# Designing a minibinder for an HsdR N-terminal domain

The target is a Bacteroidales protein annotated as containing a type I restriction enzyme HsdR N-terminal domain, and the sequence used may be just one domain of it. The binding site spans a helix, nearby strands and their adjoining loops.

Target sequence: MELALPKCHLNVKRESNGLYVLDGCRRKWVKLTPEEYVRQTMMEHVIMSTGINRALVANEQVVEINGMKKRCDSVVYNSHLQPIVIFEFKAPTVPLTQKVMDQIFAYNRELPVPILVASNGLQHICISRREDGISLFPFSELPERVKAEHEK

The starting binder, 90 residues long: MKKRKYIVRFEFEADDEFVEEIKKKLEELKEDRDFEYSIKKDDDGNRYYIELISDDRDTAEDVANKVLFAFVLSGVDATMKQKVEEEEEQ

Predicted starting complex, target first:
Amino acid sequence: MELALPKCHLNVKRESNGLYVLDGCRRKWVKLTPEEYVRQTMMEHVIMSTGINRALVANEQVVEINGMKKRCDSVVYNSHLQPIVIFEFKAPTVPLTQKVMDQIFAYNRELPVPILVASNGLQHICISRREDGISLFPFSELPERVKAEHEK
Amino acid sequence: MKKRKYIVRFEFEADDEFVEEIKKKLEELKEDRDFEYSIKKDDDGNRYYIELISDDRDTAEDVANKVLFAFVLSGVDATMKQKVEEEEEQ
């Protein structure tokens, strides 16, 4: 399946029960579902285009903010271990609906991160956050914005 | 006693057809929500401003969320800003 993302090299192997992909951030093989394909392709694009250390990228982890635990699909941190980007992923066959925007608004209220991204690999919603508001920005600007937040 | 106004402002560039679509959406939302809005166009002719005003924070945020999603669906980039104003009750 061709995504609306730059092509990248993913380490894929076949097992008796399906395909697996090597997640360099989690350092393990995970089942290659359609959503996992989106996650791995997007995160590889972000890492390769920004040069951010994989140790500062967390996939499928619980993050604690304001005393509440929240599971996030992917998080990127700066060198001071502050979250700077939160990603939400869906399989390419799942349209991004109002419900995804509801999740983004909840993240904006609960998790003070400068960048929020929702993607199904074909459509991307990219939001930058400021104290007094948010801006939608095109996906092509994501690497430079992430790099700028990382270097703060 | 002071009361609060919750204001959400969108800034964006779009053609008049998109703005009419947003206006239709806002009128639909007013059928069961208590808020006011205004739309202004810059003198340059290519930038619009929409302000939403409500006495209720949840209403302002709900309408803003739905309007922002309409921008997403249409591929129109927008800046959304929020503020709270207080005024003296007459």

This binder lays its second helix across the site, while its fourth strand forms backbone hydrogen bonds with the target's Asp132, Ile134 and Leu136. Every structure and binding effect described here comes from computation, not measurement. Each variant is built on, and compared with, the best design so far, called the incumbent.

## F71M and V72I

What happens when F71M and V72I are made together in the binder's second helix? Predicted binding is weaker, and the incumbent stays. Originally, the binder's Phe71 grazes the target's Leu136, and Val72 rests against the target's Ile125 and Leu136. The variant cannot be placed reliably on the target. Isoleucine may crowd the interface, or the lost ring may matter, but the paired substitutions cannot be judged separately.

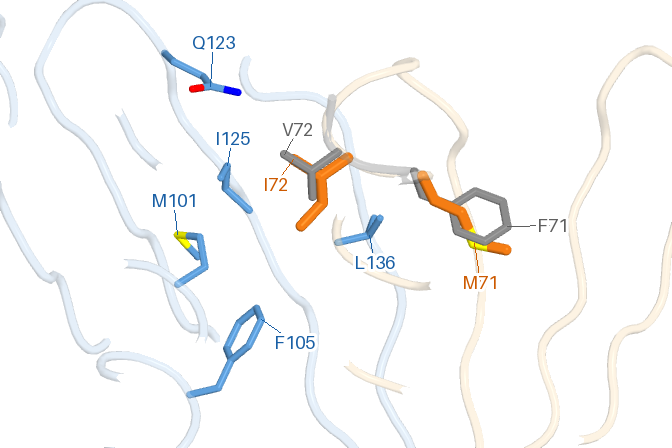
F71M and V72I near the target's Ile125 and Leu136, with old side chains in gray, new ones in orange and target residues in blue. Here and below, any dashes link polar atoms that lie close in one sampled model; the text goes by what most predictions agree on, which may be fewer bonds.

## Y48W

Does Y48W, in the binder's third strand, make a difference? Predicted binding is essentially unchanged, and the substitution is not kept. Neither tyrosine nor tryptophan makes lasting contact with the target, so the larger ring apparently has nothing to add.

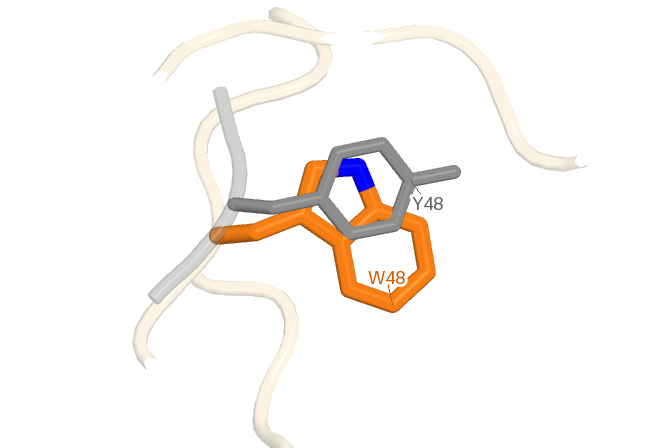
Y48W, with no target residue near enough to be drawn.

## N65Q

How does N65Q fare in the second helix? It is predicted to impair binding and is dropped. The binder's Asn65 hydrogen-bonds to the target's Gln98 and Asp102 while lying against Met101 and Phe105. With glutamine, no dependable bound arrangement emerges. The amide is still there, but an extra methylene probably carries it out of register with its partners.

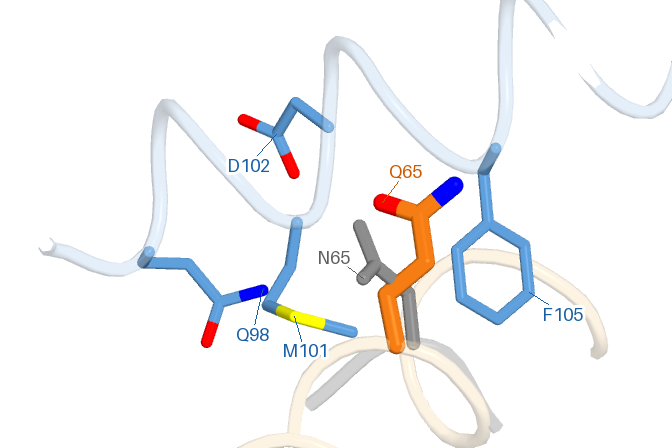
N65Q beside the target's Gln98, Met101, Asp102 and Phe105.

## F71L

What does F71L do on its own? It is expected to hurt badly, so the binder keeps Phe71. That ring only brushes the target's Leu136, yet the leucine variant has no well-defined position on the target. So slight a contact does not explain the loss. Since both variants lacking the ring falter, it may support the binder's own fold.

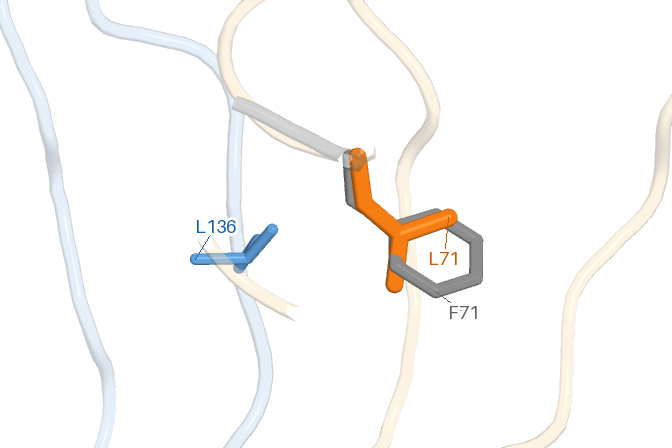
F71L next to the target's Leu136.

## V72A

What follows from trimming a helix side chain with V72A? Predicted binding is stronger, and this variant becomes the incumbent. Like valine, the binder's Ala72 touches the target's Ile125 and Leu136, and the binder's Phe69 now reaches Ile125 too. Alanine suits helices better than valine does, and its small size may let the surfaces settle together. That would fit the earlier result with isoleucine, although another substitution accompanied it.

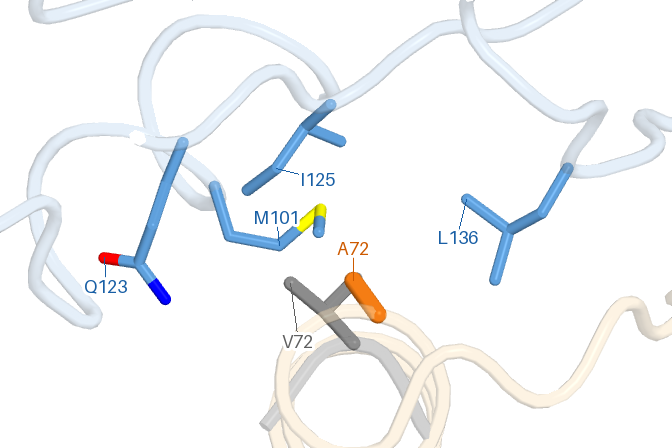
V72A facing the target's Ile125 and Leu136.

## N65V and F69N

What if the helix's polar and nonpolar pattern is rearranged by N65V and F69N? The pair is predicted to impair binding severely and is discarded. In the incumbent, the binder's Asn65 bonds to the target's Gln98 and Asp102, while Phe69 covers the target's Leu96, Thr97, Gln98, Met101 and Ile125. The variant yields no trustworthy complex. Valine cannot make side-chain hydrogen bonds and asparagine offers little nonpolar surface, so either could be responsible.

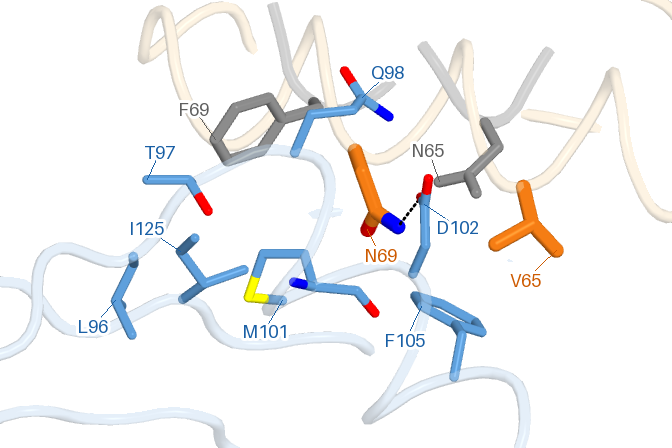
N65V and F69N near the target's Leu96, Gln98, Met101 and Asp102.

## D77L

How does D77L, in the loop before the binder's fourth strand, affect the complex? It is expected to help and joins the incumbent. The binder's Asp77 touches only the target's Leu136, whereas leucine also reaches Phe137 and Pro138. This stretch of the target is nonpolar, so a hydrocarbon side chain plausibly suits it better than a carboxylate, which prefers water.

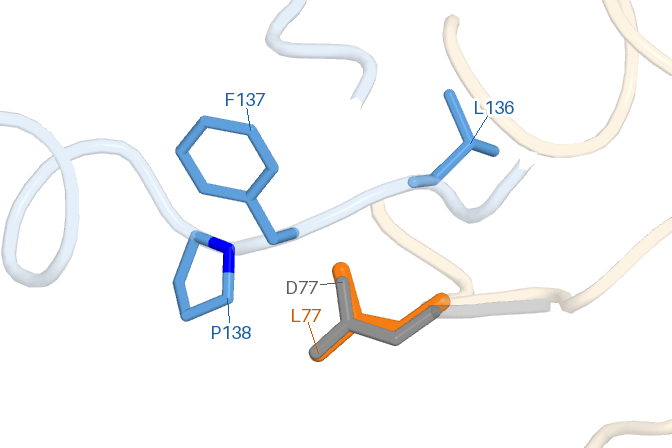
D77L alongside the target's Leu136, Phe137 and Pro138.

## L68F

What comes of putting a ring in the second helix with L68F? The substitution is predicted to improve binding and is carried forward. In the incumbent, the binder's Leu68 contacts the target's Ile134 and Leu136. Phenylalanine retains these and adds Met101, Phe105 and Ile127. It appears to fill the hydrophobic space between the target's helix and strands more completely.

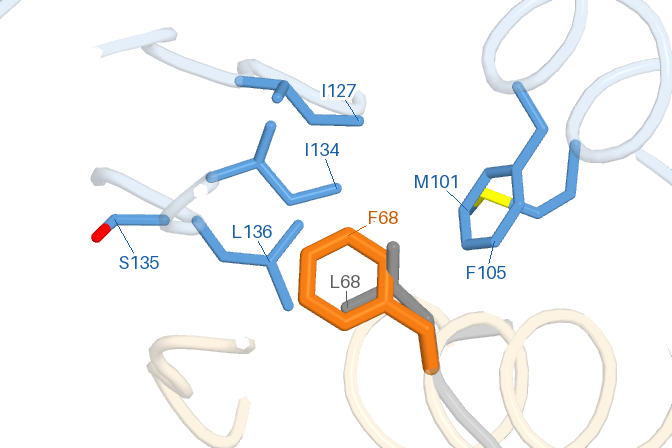
L68F among the target's Met101, Phe105, Ile127, Ile134 and Leu136.

## K81R

Does K81R change matters on the fourth strand? Predicted binding stays about level, so the incumbent stands. Lysine and arginine both lie against the target's Asp132 and form a salt bridge with it. Either positive group seems able to do this job.

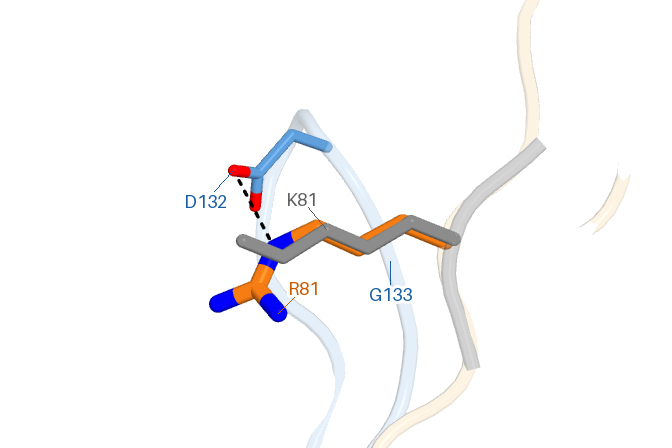
K81R near the target's Asp132 and Gly133.

## A78S

What is the effect of adding a hydroxyl to the same strand with A78S? It is expected to hurt, and alanine is retained. The backbone hydrogen bond to the target's Leu136 survives, but contacts change elsewhere. The binder's Phe69 gains the target's Phe105, and the binder's Leu73 gains Leu96 and Thr97. Meanwhile, the binder's Asn65 loses its hydrogen bonds to Gln98 and Asp102 and its contact with Met101. Serine may disturb how the helix sits, with the added packing failing to repay those losses.

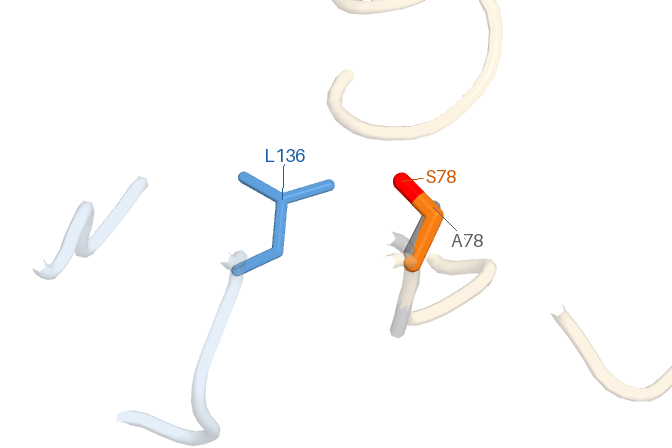
A78S opposite the target's Leu136.

## F68W

How does a larger ring, F68W, perform? Predicted binding is far weaker, and the binder keeps Phe68. Tryptophan still touches the target's Phe105, Ile134 and Leu136 and picks up Ser135, but gives up Met101 and Ile127. The binder's Asn65 also loses hold of the target's Gln98 and Met101. The series suggests a pocket of limited size, which leucine underfills and tryptophan overfills.

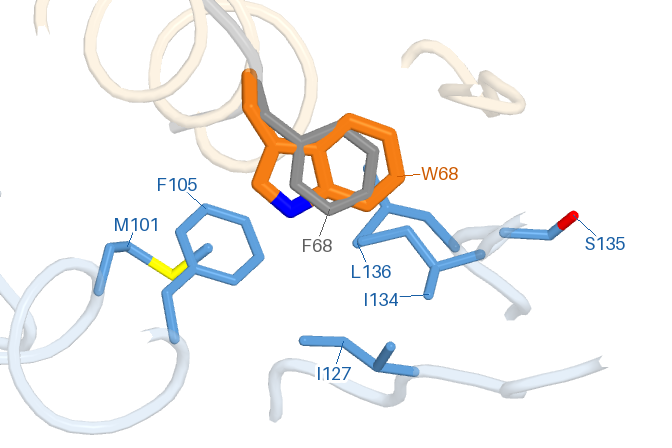
F68W amid the target's Met101, Phe105, Ile127, Ile134, Ser135 and Leu136.

## M80K

What happens when M80K brings a charge to the fourth strand? It is predicted to impair binding and is set aside. Lysine preserves the packing and backbone hydrogen bond with the target's Ile134, but loses methionine's contact with the target's Phe105. The binder's Asn65 again parts from Gln98 and Met101. A charged tip is probably a poor match for these nonpolar surroundings.

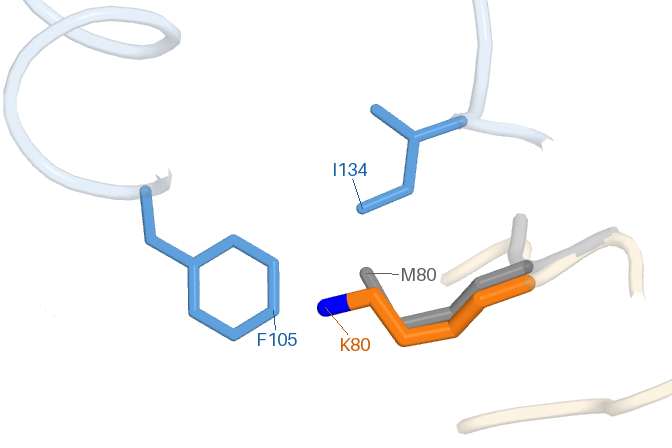
M80K beside the target's Phe105 and Ile134.

## L73Q and K81R

What results from combining L73Q in the helix with K81R in the strand? Predicted binding is stronger, and both enter the incumbent. At binder position 73, a glancing contact with the target's Leu96 gives way to an equally light one with Gln123. The binder's Arg81 keeps the salt bridge to the target's Asp132, though it also lies near the like-charged Arg130. Because K81R alone made little difference, the gain probably comes from L73Q or from the combination. The contacts offer no clear reason for it.

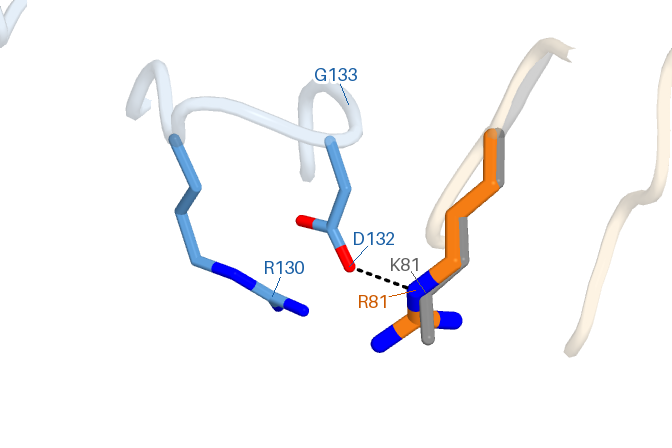
K81R near the target's Arg130, Asp132 and Gly133.

## F69D

How does the helix respond to an acidic side chain, F69D? The predicted loss of binding is large, and the variant is rejected. The binder's Phe69 lies across the target's Leu96, Thr97, Gln98 and Met101, whereas aspartate holds no consistent contact. The binder shifts, and its Asn65 loses the target's Gln98, Met101 and Asp102. The ring likely anchors the helix in a way that a small, charged group cannot.

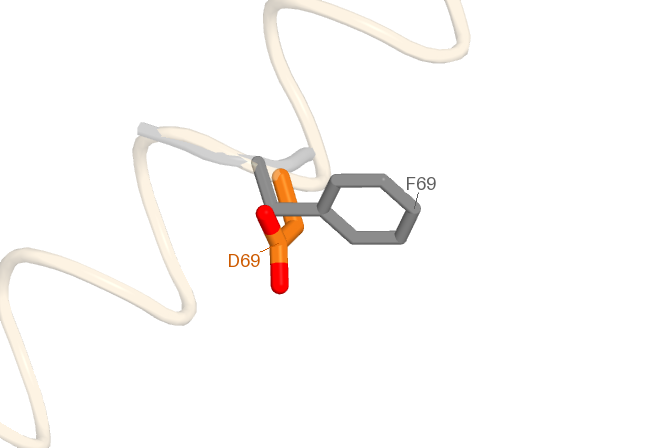
F69D, with the old binder overlaid on the new pose and no target residue close enough to show.

## N65Y and F69N

What if the aromatic and amide groups trade places through N65Y and F69N? The exchange is expected to hurt, leaving the incumbent in place. The binder's Tyr65 touches only the target's Phe105, without the hydrogen bonds to Gln98 and Asp102. The binder's Asn69 bonds to Gln98 and still meets Met101, but no longer covers Leu96 or Thr97.

Elsewhere, the binder's Gln73 gains a hydrogen bond to the backbone of the target's Leu96, while the binder's Phe68 loses Met101 and its Met80 loses Phe105. The new polar contacts apparently do not make up for the losses, though neither substitution can be blamed alone.

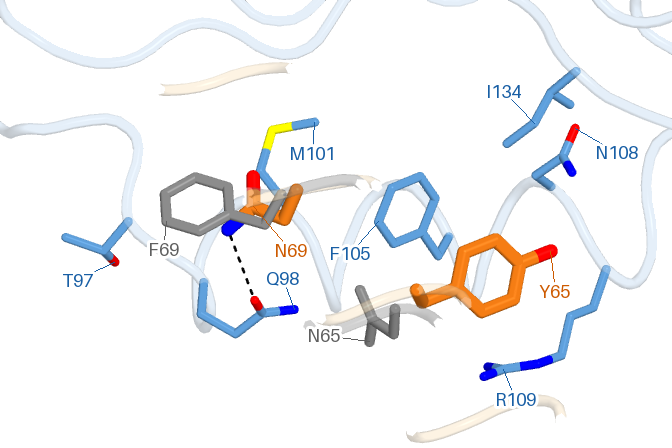
N65Y and F69N near the target's Thr97, Gln98, Met101 and Phe105.

## What this target wants from a binder

The best design overall carries L68F, V72A, L73Q, D77L and K81R. Its predicted binding is far stronger than that of the starting design, and its interface is modelled with confidence.

Final sequence: MKKRKYIVRFEFEADDEFVEEIKKKLEELKEDRDFEYSIKKDDDGNRYYIELISDDRDTAEDVANKVFFAFAQSGVLATMRQKVEEEEEQ

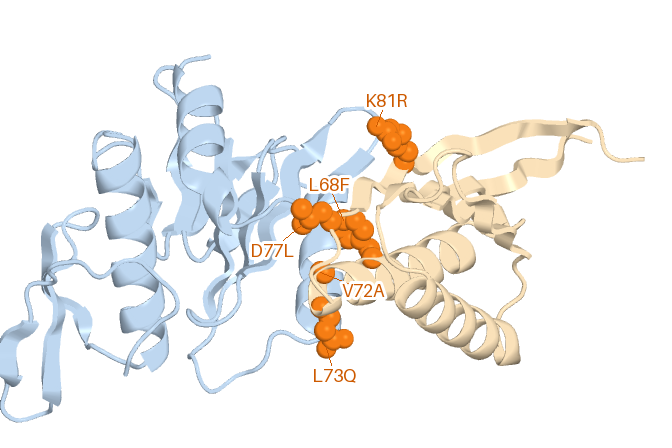
The whole final complex, with the target in pale blue, the binder in pale orange and side chains that differ from the start as orange spheres.

The predictions favor a closely fitted hydrophobic center on the binder's second helix. Phe68 sits between the target's helix and strands, Phe69 covers the patch around the target's Leu96 and Met101, and a small Ala72 faces Ile125 and Leu136. Beside them, the binder's Asn65 supplies a short amide for the target's Gln98 and Asp102. The binder's Glu61, never varied, forms a salt bridge with the target's Arg109.

Along the binder's loop and fourth strand, the predictions favor nonpolar side chains: Leu77 against the target's Leu136 to Pro138, Ala78 opposite Leu136, and Met80 against Phe105 and Ile134. The last two also pair with the target's backbone, and the untested Thr79 between them bonds to the target's Ser135. At binder position 81, lysine or arginine can meet the target's Asp132. Gln73 is favored alongside Arg81, for reasons that remain unclear.

The models argue against tryptophan at binder position 68, small polar or acidic residues at 69, serine at 78 and lysine at 80. They also disfavor replacing the binder's Asn65, even with glutamine, or its Phe71, however little that ring touches the target.